The site on regulatory protein MunI from Capnocytophaga poses a mixed chemical problem. Its helices and loops present acidic and basic side chains, small polar groups and only a little hydrophobic surface, so a binder must cover the nonpolar parts while finding partners for the polar groups it takes away from water. The binder here is an antibody Fv.

Target sequence: MNYLTKIKKIRLEKKISQEDIAFQLGISQSAYAKIETGKQKLSAEQLIKISKILSIDLKELSDSSS

Starting antibody: VH: QVQLKESGPGLVAPSQSLSITCTVSGFPVSKYQMHWVRQPPGKGLEWLGVIYTRGQTAYNSALMSRLSINRDNSKSQVFLKLNSLQTDDTAIYYCARAWTDEMEGFIYWGQGTLVTVSA VL: DIQMTQSPASLSASVGETVTITCRASENIYDFLAWYQHKQGKSPQLLVYNADELAEGVPSRFSGSGSGTQFSLKINSLQPEDFGSYYCQHDLYRVHTFGGGTKLEIK

The predicted pose of the binder on its target:
Amino acid sequence: MNYLTKIKKIRLEKKISQEDIAFQLGISQSAYAKIETGKQKLSAEQLIKISKILSIDLKELSDSSS
Amino acid sequence: QVQLKESGPGLVAPSQSLSITCTVSGFPVSKYQMHWVRQPPGKGLEWLGVIYTRGQTAYNSALMSRLSINRDNSKSQVFLKLNSLQTDDTAIYYCARAWTDEMEGFIYWGQGTLVTVSA
Amino acid sequence: DIQMTQSPASLSASVGETVTITCRASENIYDFLAWYQHKQGKSPQLLVYNADELAEGVPSRFSGSGSGTQFSLKINSLQPEDFGSYYCQHDLYRVHTFGGGTKLEIK
Repeated sequence: MNYLTKIKKIRLEKKISQEDIAFQLGISQSAYAKIETGKQKLSAEQLIKISKILSIDLKELSDSSS
Repeated sequence: QVQLKESGPGLVAPSQSLSITCTVSGFPVSKYQMHWVRQPPGKGLEWLGVIYTRGQTAYNSALMSRLSINRDNSKSQVFLKLNSLQTDDTAIYYCARAWTDEMEGFIYWGQGTLVTVSA
Repeated sequence: DIQMTQSPASLSASVGETVTITCRASENIYDFLAWYQHKQGKSPQLLVYNADELAEGVPSRFSGSGSGTQFSLKINSLQPEDFGSYYCQHDLYRVHTFGGGTKLEIK
């Protein structure tokens, strides 16, 4: 499983909108949408912030090869 | 048939407050980001701010101390308020709707309303 | 905030010519750049989004290009209806900024 797909799944399970995450990251919704689909590169800083917003253990993302 | 229409006071004195209403139809106002843009006479477009679907706002940093944006979902209206008016706040004021999830381009605009700030 | 520097400020050209308008961002905005046309007495019109994608209904003589900090709008074979002002705008962050505009006058 692509780690972006896991991020999207967890966001949807927690009922958090792309707009809400984008707002917390200080970026536009369109910028976050492109990150989540892989059309825009995700920085390490952004990944850390997203994991905190979604309460994701980064270890779980790095272990997700399936 | 998405439509947006601004309604404002026309003429306002300096130091007073400006209130403009954007009335929308053809879409639920709470489902889209709504933006405000102005153009002073002889000058370029200036983005003023946005209200997000959940009611959060962001503003042009040069104006944020004087500016507020609010929304009434039941009336399909978005409001712009600008306090402590100066003559250089004279402009045509537009409301605009963001396009889609992956794009924030403004393809739907109101016709604009001229506000003149003069003694 | 990101500063958008647009040039030239004004431009005169004849029908049938090709013109290019440029826009520079003060920092990397990737492809989060839009172009608008604004004719006096009318509402602004989106021409290009994501730096190089044409909005629906925009003639193919318009094209956008660039990424990062340098962007261009090209208008091939100018038509009389192309006169007016052109603005770039970034949309990477919560605060958006327009460029200063380019006034295009047709000779």

All structures are computed, and each effect comes from comparing a prediction model's interface scores, not from measurement. Numbering is sequential along each chain and follows no antibody scheme. Every mutant is made from the current lead, initially the starting antibody, and compared with it.

## Light-chain Tyr93Asn

Light-chain Tyr93, in CDR-L3, rests against target Ile27. Replacing it with Asn is predicted to be harmful, and the mutation is dropped. The mutant's modelled pose is too uncertain for its contacts to be read. A short, polar side chain may be a poor neighbour for this hydrophobic loop residue.

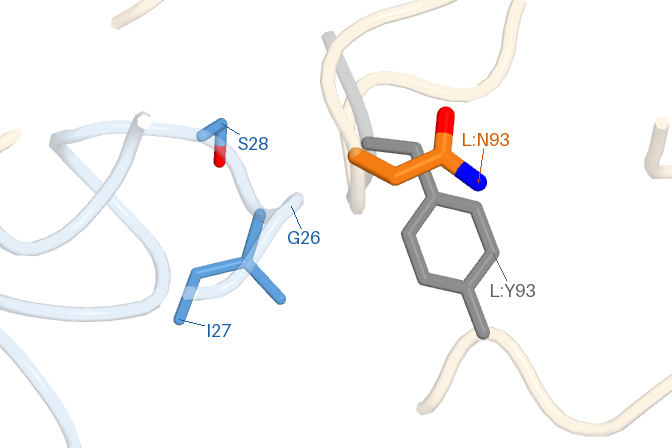
Light-chain Tyr93Asn near target Gly26, Ile27 and Ser28, with the old side chain gray, the new one orange and target residues blue. Dashes in these pictures mark polar contacts in a single prediction; a bond that most other predictions lack is treated as absent in the text.

## Light-chain Phe32Leu

In CDR-L1, light-chain Phe32 lies against target Ala31, Lys34 and Gln40. With Leu here, predicted affinity is essentially unchanged, so the current lead stays. Leu touches Ser30, Ala31 and Lys34, while hydrogen bonds elsewhere are both gained and lost. The aromatic ring appears dispensable.

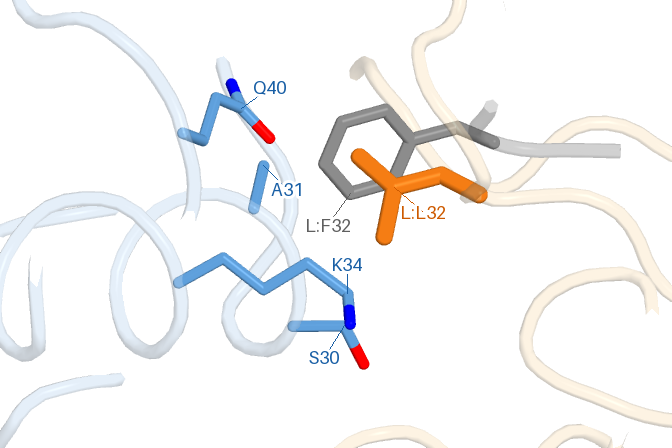
Light-chain Phe32Leu beside target Ser30, Ala31, Lys34 and Gln40.

## Light-chain Phe32Asn

The same Phe32, covering target Ala31, Lys34 and Gln40, now becomes Asn. Predicted affinity increases greatly, and this mutant becomes the current lead. Asn hydrogen-bonds to Lys34 and Gln40, and heavy-chain Glu104 gains a hydrogen bond to target Ser30. The amide probably satisfies polar groups that Phe and Leu can only lie against.

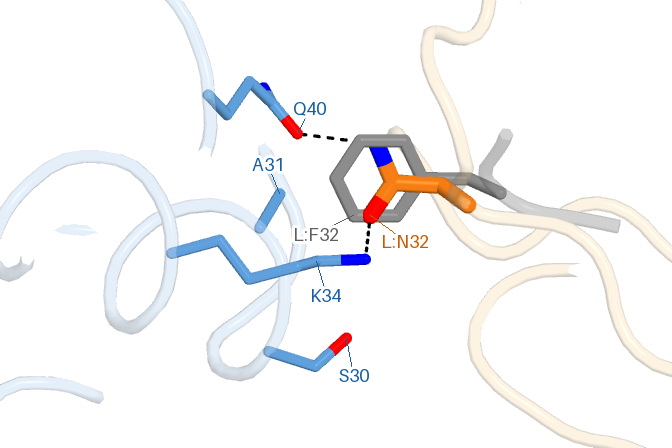
Light-chain Phe32Asn among target Ser30, Ala31, Lys34 and Gln40.

## Heavy-chain Tyr52Trp

Heavy-chain Tyr52, in CDR-H2, contacts target Glu19 and Phe23. The Trp mutant is superior by the score and takes over as the current lead. Trp keeps those contacts and also reaches Ala22 and Ser28, so its larger ring likely covers this partly hydrophobic patch more fully. Neighbours adjust too: light-chain Arg94, for example, gains a backbone hydrogen bond with target Gly26.

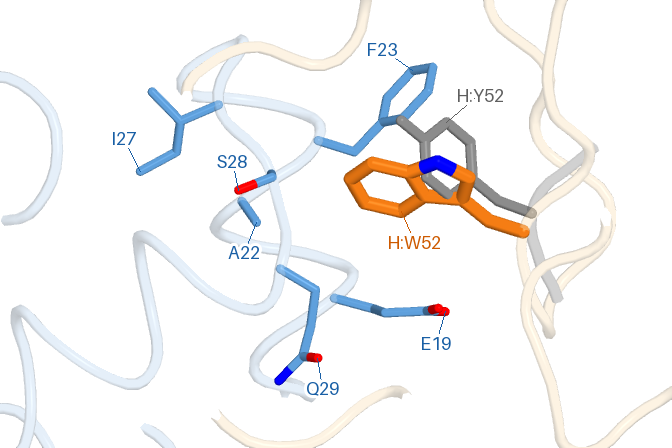
Heavy-chain Tyr52Trp with target Glu19, Ala22, Phe23 and Ser28.

## Heavy-chain Met103Thr

Heavy-chain Met103, in CDR-H3, only grazes target Ser30. Changing it to Thr is predicted to be harmless but no help, and the current lead keeps Met. Thr is just as peripheral, which suggests that little depends on this side chain.

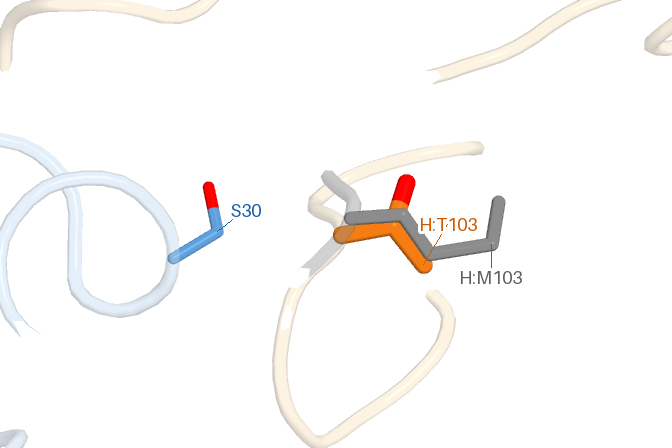
Heavy-chain Met103Thr near target Ser30.

## Heavy-chain Thr100Gln

Heavy-chain Thr100 makes only faint contact with target Gln29. Gln in its place leaves the score about level and is not retained. Despite its extra length, the new side chain finds no firmer contact.

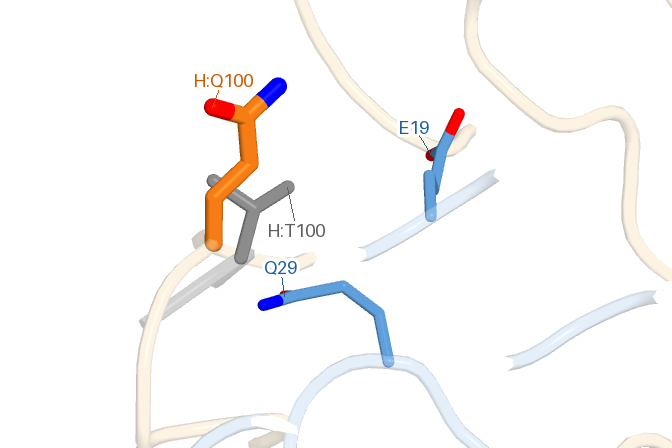
Heavy-chain Thr100Gln near target Glu19 and Gln29.

## Heavy-chain Thr57Ile and Glu104Thr, light-chain Asp31Ser and Tyr93Gln

On the heavy chain, Thr57 brushes target Phe23 and Glu104 hydrogen-bonds to Ser30. On the light chain, Asp31 forms a salt bridge with target Lys34 and Tyr93 leans on Ile27. Together, the four mutations are expected neither to help nor to hurt, and none is kept.

Ile57 and Ser31 have no stable contacts, and Thr104 and Gln93 only marginal ones. New hydrogen bonds, from the heavy-chain Glu102 backbone to target Lys34 and from light-chain Asp91 to target Ser30, may offset the losses. The individual effects cannot be separated.

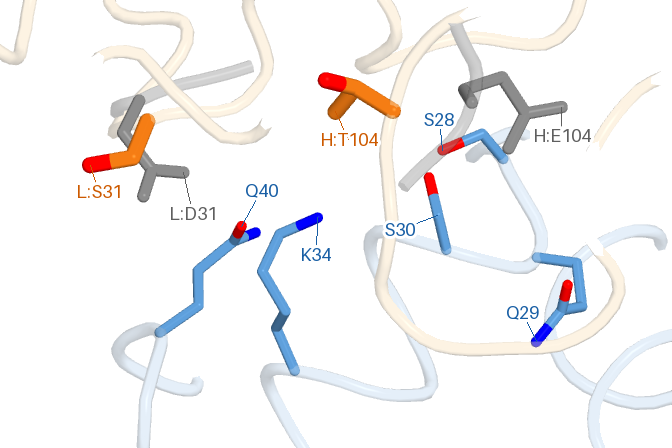
Heavy-chain Glu104Thr and light-chain Asp31Ser near target Ser28, Gln29, Ser30, Lys34 and Gln40.

## Light-chain Tyr93Pro

Light-chain Tyr93, the neighbour of target Ile27, is changed to Pro. This is predicted to diminish binding sharply and is discarded. Pro only skims the target's Gly26–Ser28 loop, and heavy-chain Glu104 loses its bond to the target Ser30 backbone. Proline's rigid ring may distort CDR-L3, where the adjacent residues bind through backbone hydrogen bonds.

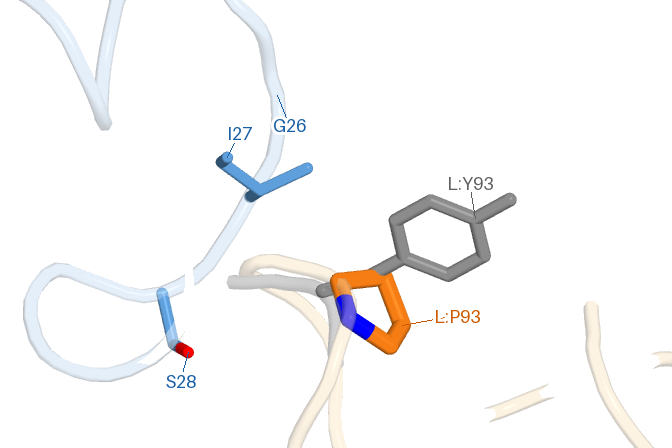
Light-chain Tyr93Pro beside target Gly26, Ile27 and Ser28.

## Heavy-chain Glu102Leu, light-chain Asn32Tyr, Asp91Leu and His96Asn

Heavy-chain Glu102 lies along target Ala33 and Lys34, hydrogen-bonds to Thr37 and forms a salt bridge with Lys39. Light-chain Asn32 bonds to target Lys34 and Gln40, Asp91 binds Ser28 through its backbone, and His96 grazes Ser28. The combined mutant is far inferior by the score, so the current lead stands.

Leu102 touches only target Gln29. Tyr32 keeps a hydrogen bond to Gln40 but not to Lys34, which also loses its bond from light-chain Asn50. Leu91 preserves the backbone bond, and Asn96 makes no lasting contact. Stripping polar partners from the target's lysines is a plausible cause, though no single mutation can be blamed.

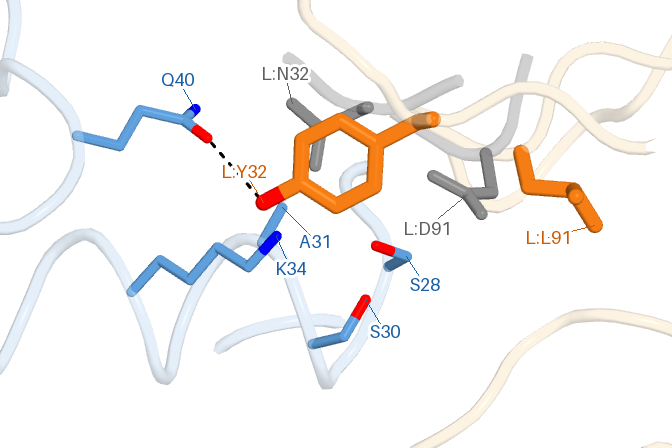
Light-chain Asn32Tyr and Asp91Leu with target Ser28, Ser30, Ala31, Lys34 and Gln40.

## Heavy-chain Arg54Met

Heavy-chain Arg54 forms a salt bridge with target Asp20. Substituting Met makes little difference to predicted affinity, and Arg stays. Met loses the bridge and just brushes Glu19. The ion pair may be worth little because water competes for both charges.

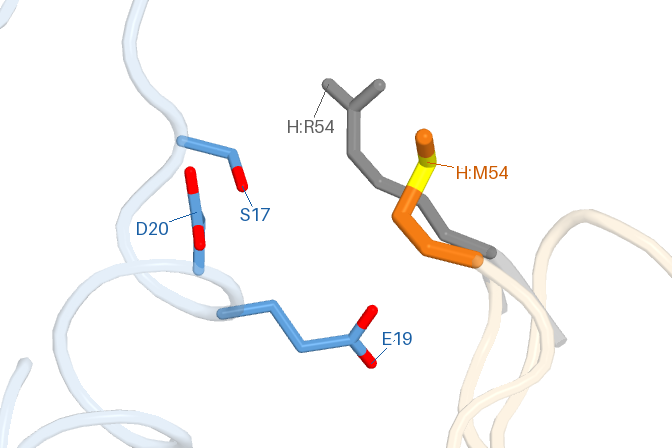
Heavy-chain Arg54Met near target Ser17, Glu19 and Asp20.

## Light-chain Tyr30His

Light-chain Tyr30 sits against target Gln40. The His mutant scores on a par with the current lead and is not adopted. His makes the same contact, so a smaller ring seems sufficient.

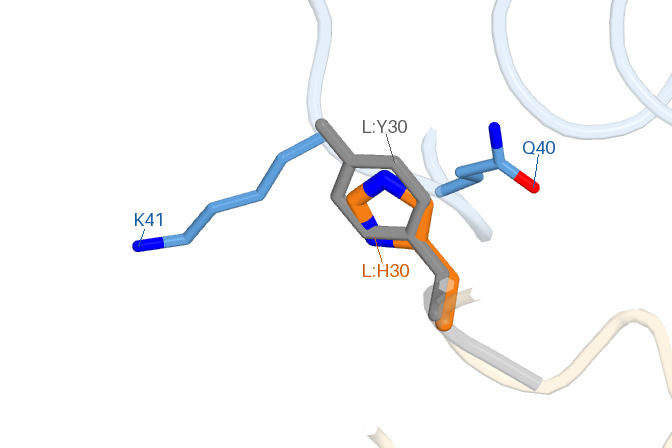
Light-chain Tyr30His beside target Gln40 and Lys41.

## Heavy-chain Asp101Tyr

Heavy-chain Asp101 lightly touches target Gln29, Ser30 and Ala33. Tyr here is predicted to be neutral and is not carried forward. Its ring settles against target Glu19, a new contact that brings no evident gain.

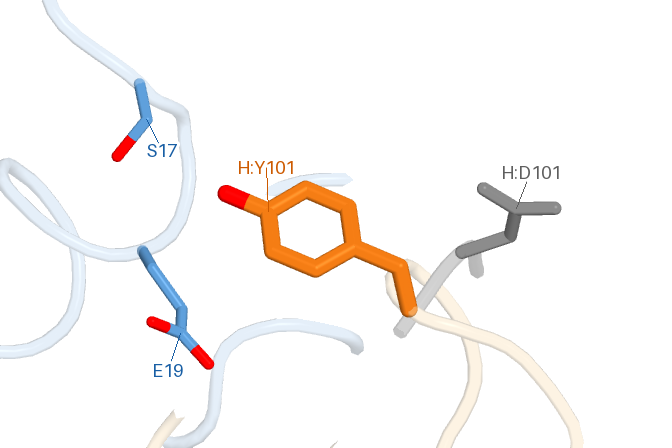
Heavy-chain Asp101Tyr near target Ser17 and Glu19, with the old binder laid onto the new pose.

## Light-chain Tyr30Phe

Light-chain Tyr30, next to target Gln40, becomes Phe. Predicted affinity holds steady, and the current lead is unchanged. Phe meets Gln40 as Tyr and His do, suggesting that the hydroxyl is unnecessary.

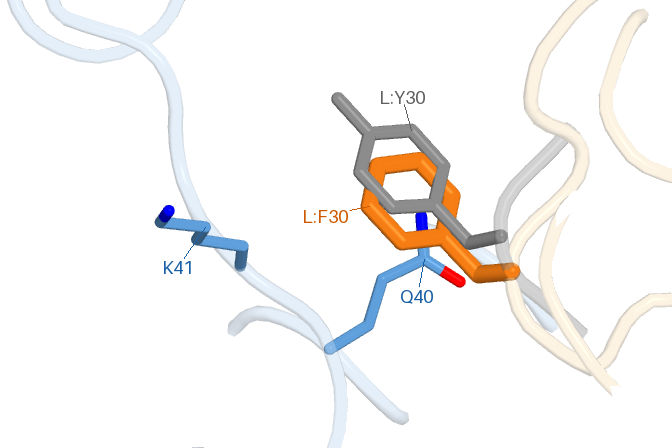
Light-chain Tyr30Phe beside target Gln40 and Lys41.

## Light-chain Tyr93Leu

Leu replaces light-chain Tyr93 opposite target Ile27. The mutation is predicted to be harmless, though without benefit, and Tyr remains. Leu makes only slight contact with target Gly26, Ile27 and Ser28, much as Pro does, so contacts alone do not explain their different outcomes. The position may mainly support the loop's shape, which Leu and Gln could preserve better than Pro or Asn.

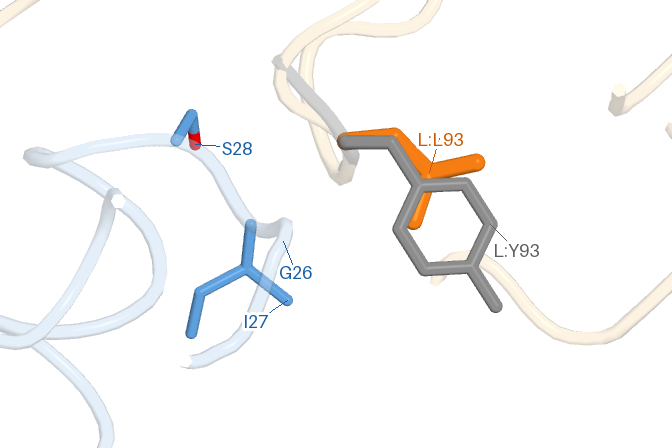
Light-chain Tyr93Leu beside target Gly26, Ile27 and Ser28.

## Light-chain Arg94Asn

Light-chain Arg94 lies across target Phe23 and Gly26, hydrogen-bonding to the backbone of each. Asn is expected to hurt binding and is not kept. It retains the Gly26 contacts but loses Phe23, and several heavy-chain contacts also disappear. Arg's length probably lets it both cover Phe23 and reach its backbone carbonyl.

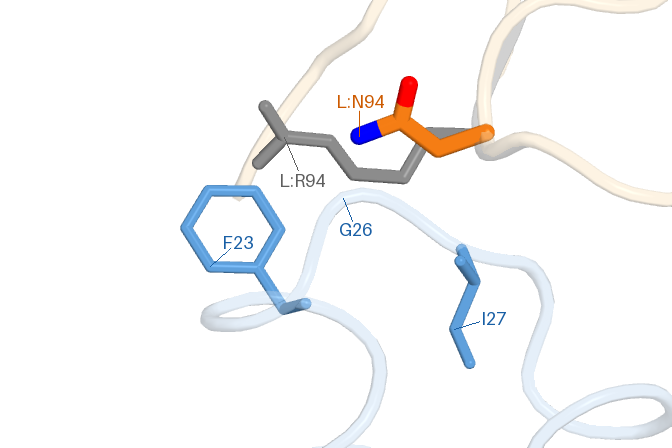
Light-chain Arg94Asn with target Phe23, Gly26 and Ile27.

## Heavy-chain Asp101Glu

Heavy-chain Asp101, at the fringe of target Gln29, Ser30 and Ala33, is lengthened to Glu. The score hardly moves, and Asp stays. Glu makes the same faint contacts, in keeping with a tolerant position.

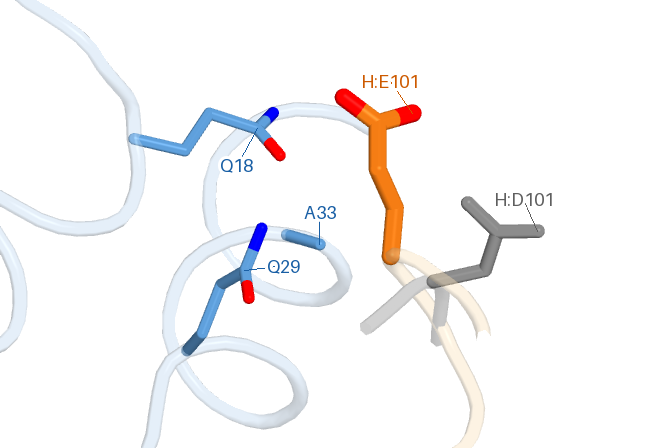
Heavy-chain Asp101Glu near target Gln18, Gln29 and Ala33.

## Heavy-chain Pro28Ser, Gln56Tyr, Trp99Glu and Met103Thr

Heavy-chain Gln56 touches target Phe23, Met103 grazes Ser30, and Pro28 and Trp99 have no stable target contact. The set is predicted to boost binding, and all four mutations enter the current lead.

Tyr56 spreads over target Glu19, Asp20 and Phe23 and hydrogen-bonds to Asp20, while heavy-chain Arg54 gains contact with Glu19. Ser28 and Glu99 of the heavy chain remain out of steady contact, and Thr103, neutral on its own, stays peripheral. Tyr56 offers the most direct explanation, but it is not tested alone, and the others could act through loop shape.

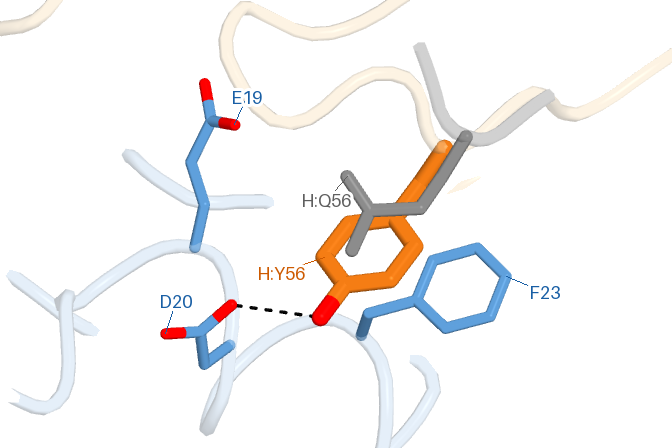
Heavy-chain Gln56Tyr with target Glu19, Asp20 and Phe23.

## The resulting design

The best design carries light-chain Phe32Asn and heavy-chain Pro28Ser, Tyr52Trp, Gln56Tyr, Trp99Glu and Met103Thr. It is far superior to the starting antibody by the score, and its interface is predicted with confidence.

Final antibody: VH: QVQLKESGPGLVAPSQSLSITCTVSGFSVSKYQMHWVRQPPGKGLEWLGVIWTRGYTAYNSALMSRLSINRDNSKSQVFLKLNSLQTDDTAIYYCARAETDETEGFIYWGQGTLVTVSA VL: DIQMTQSPASLSASVGETVTITCRASENIYDNLAWYQHKQGKSPQLLVYNADELAEGVPSRFSGSGSGTQFSLKINSLQPEDFGSYYCQHDLYRVHTFGGGTKLEIK

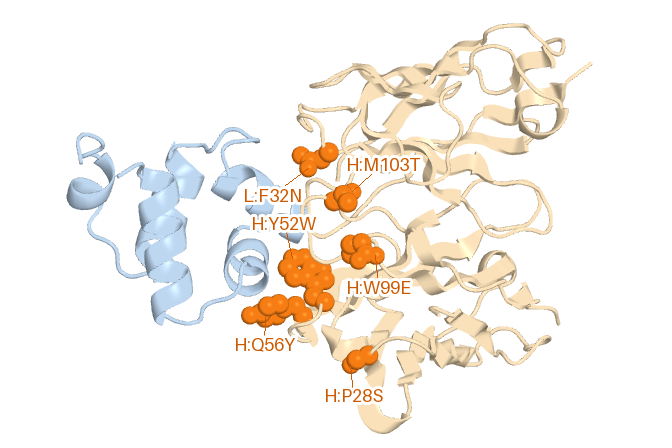
The final complex, with the target pale blue, the binder pale orange and side chains that differ from the start as orange spheres.

## What this target wants from a binder

Around target Lys34 and Gln40, the predictions favor hydrogen bonding over hydrophobic cover, most clearly with Asn at light-chain 32. Nearby, heavy-chain Glu102 pairs with target Thr37 and Lys39 and is probably worth keeping, although it is changed only in combination.

Over target Glu19, Ala22 and Phe23, they favor large aromatics: Trp at heavy-chain 52 and, less certainly, Tyr at heavy-chain 56. Heavy-chain positions 54, 100, 101 and 103 and light-chain position 30 tolerate the substitutions tried, without predicted gain.

Along the target's Gly26–Ser28 loop, the predictions favor an undisturbed CDR-L3 backbone and the long Arg at light-chain 94, which reaches target Phe23. They argue against Asn there, against Pro or Asn at light-chain 93, and, more tentatively, against giving the target's lysines nonpolar neighbours in place of polar partners.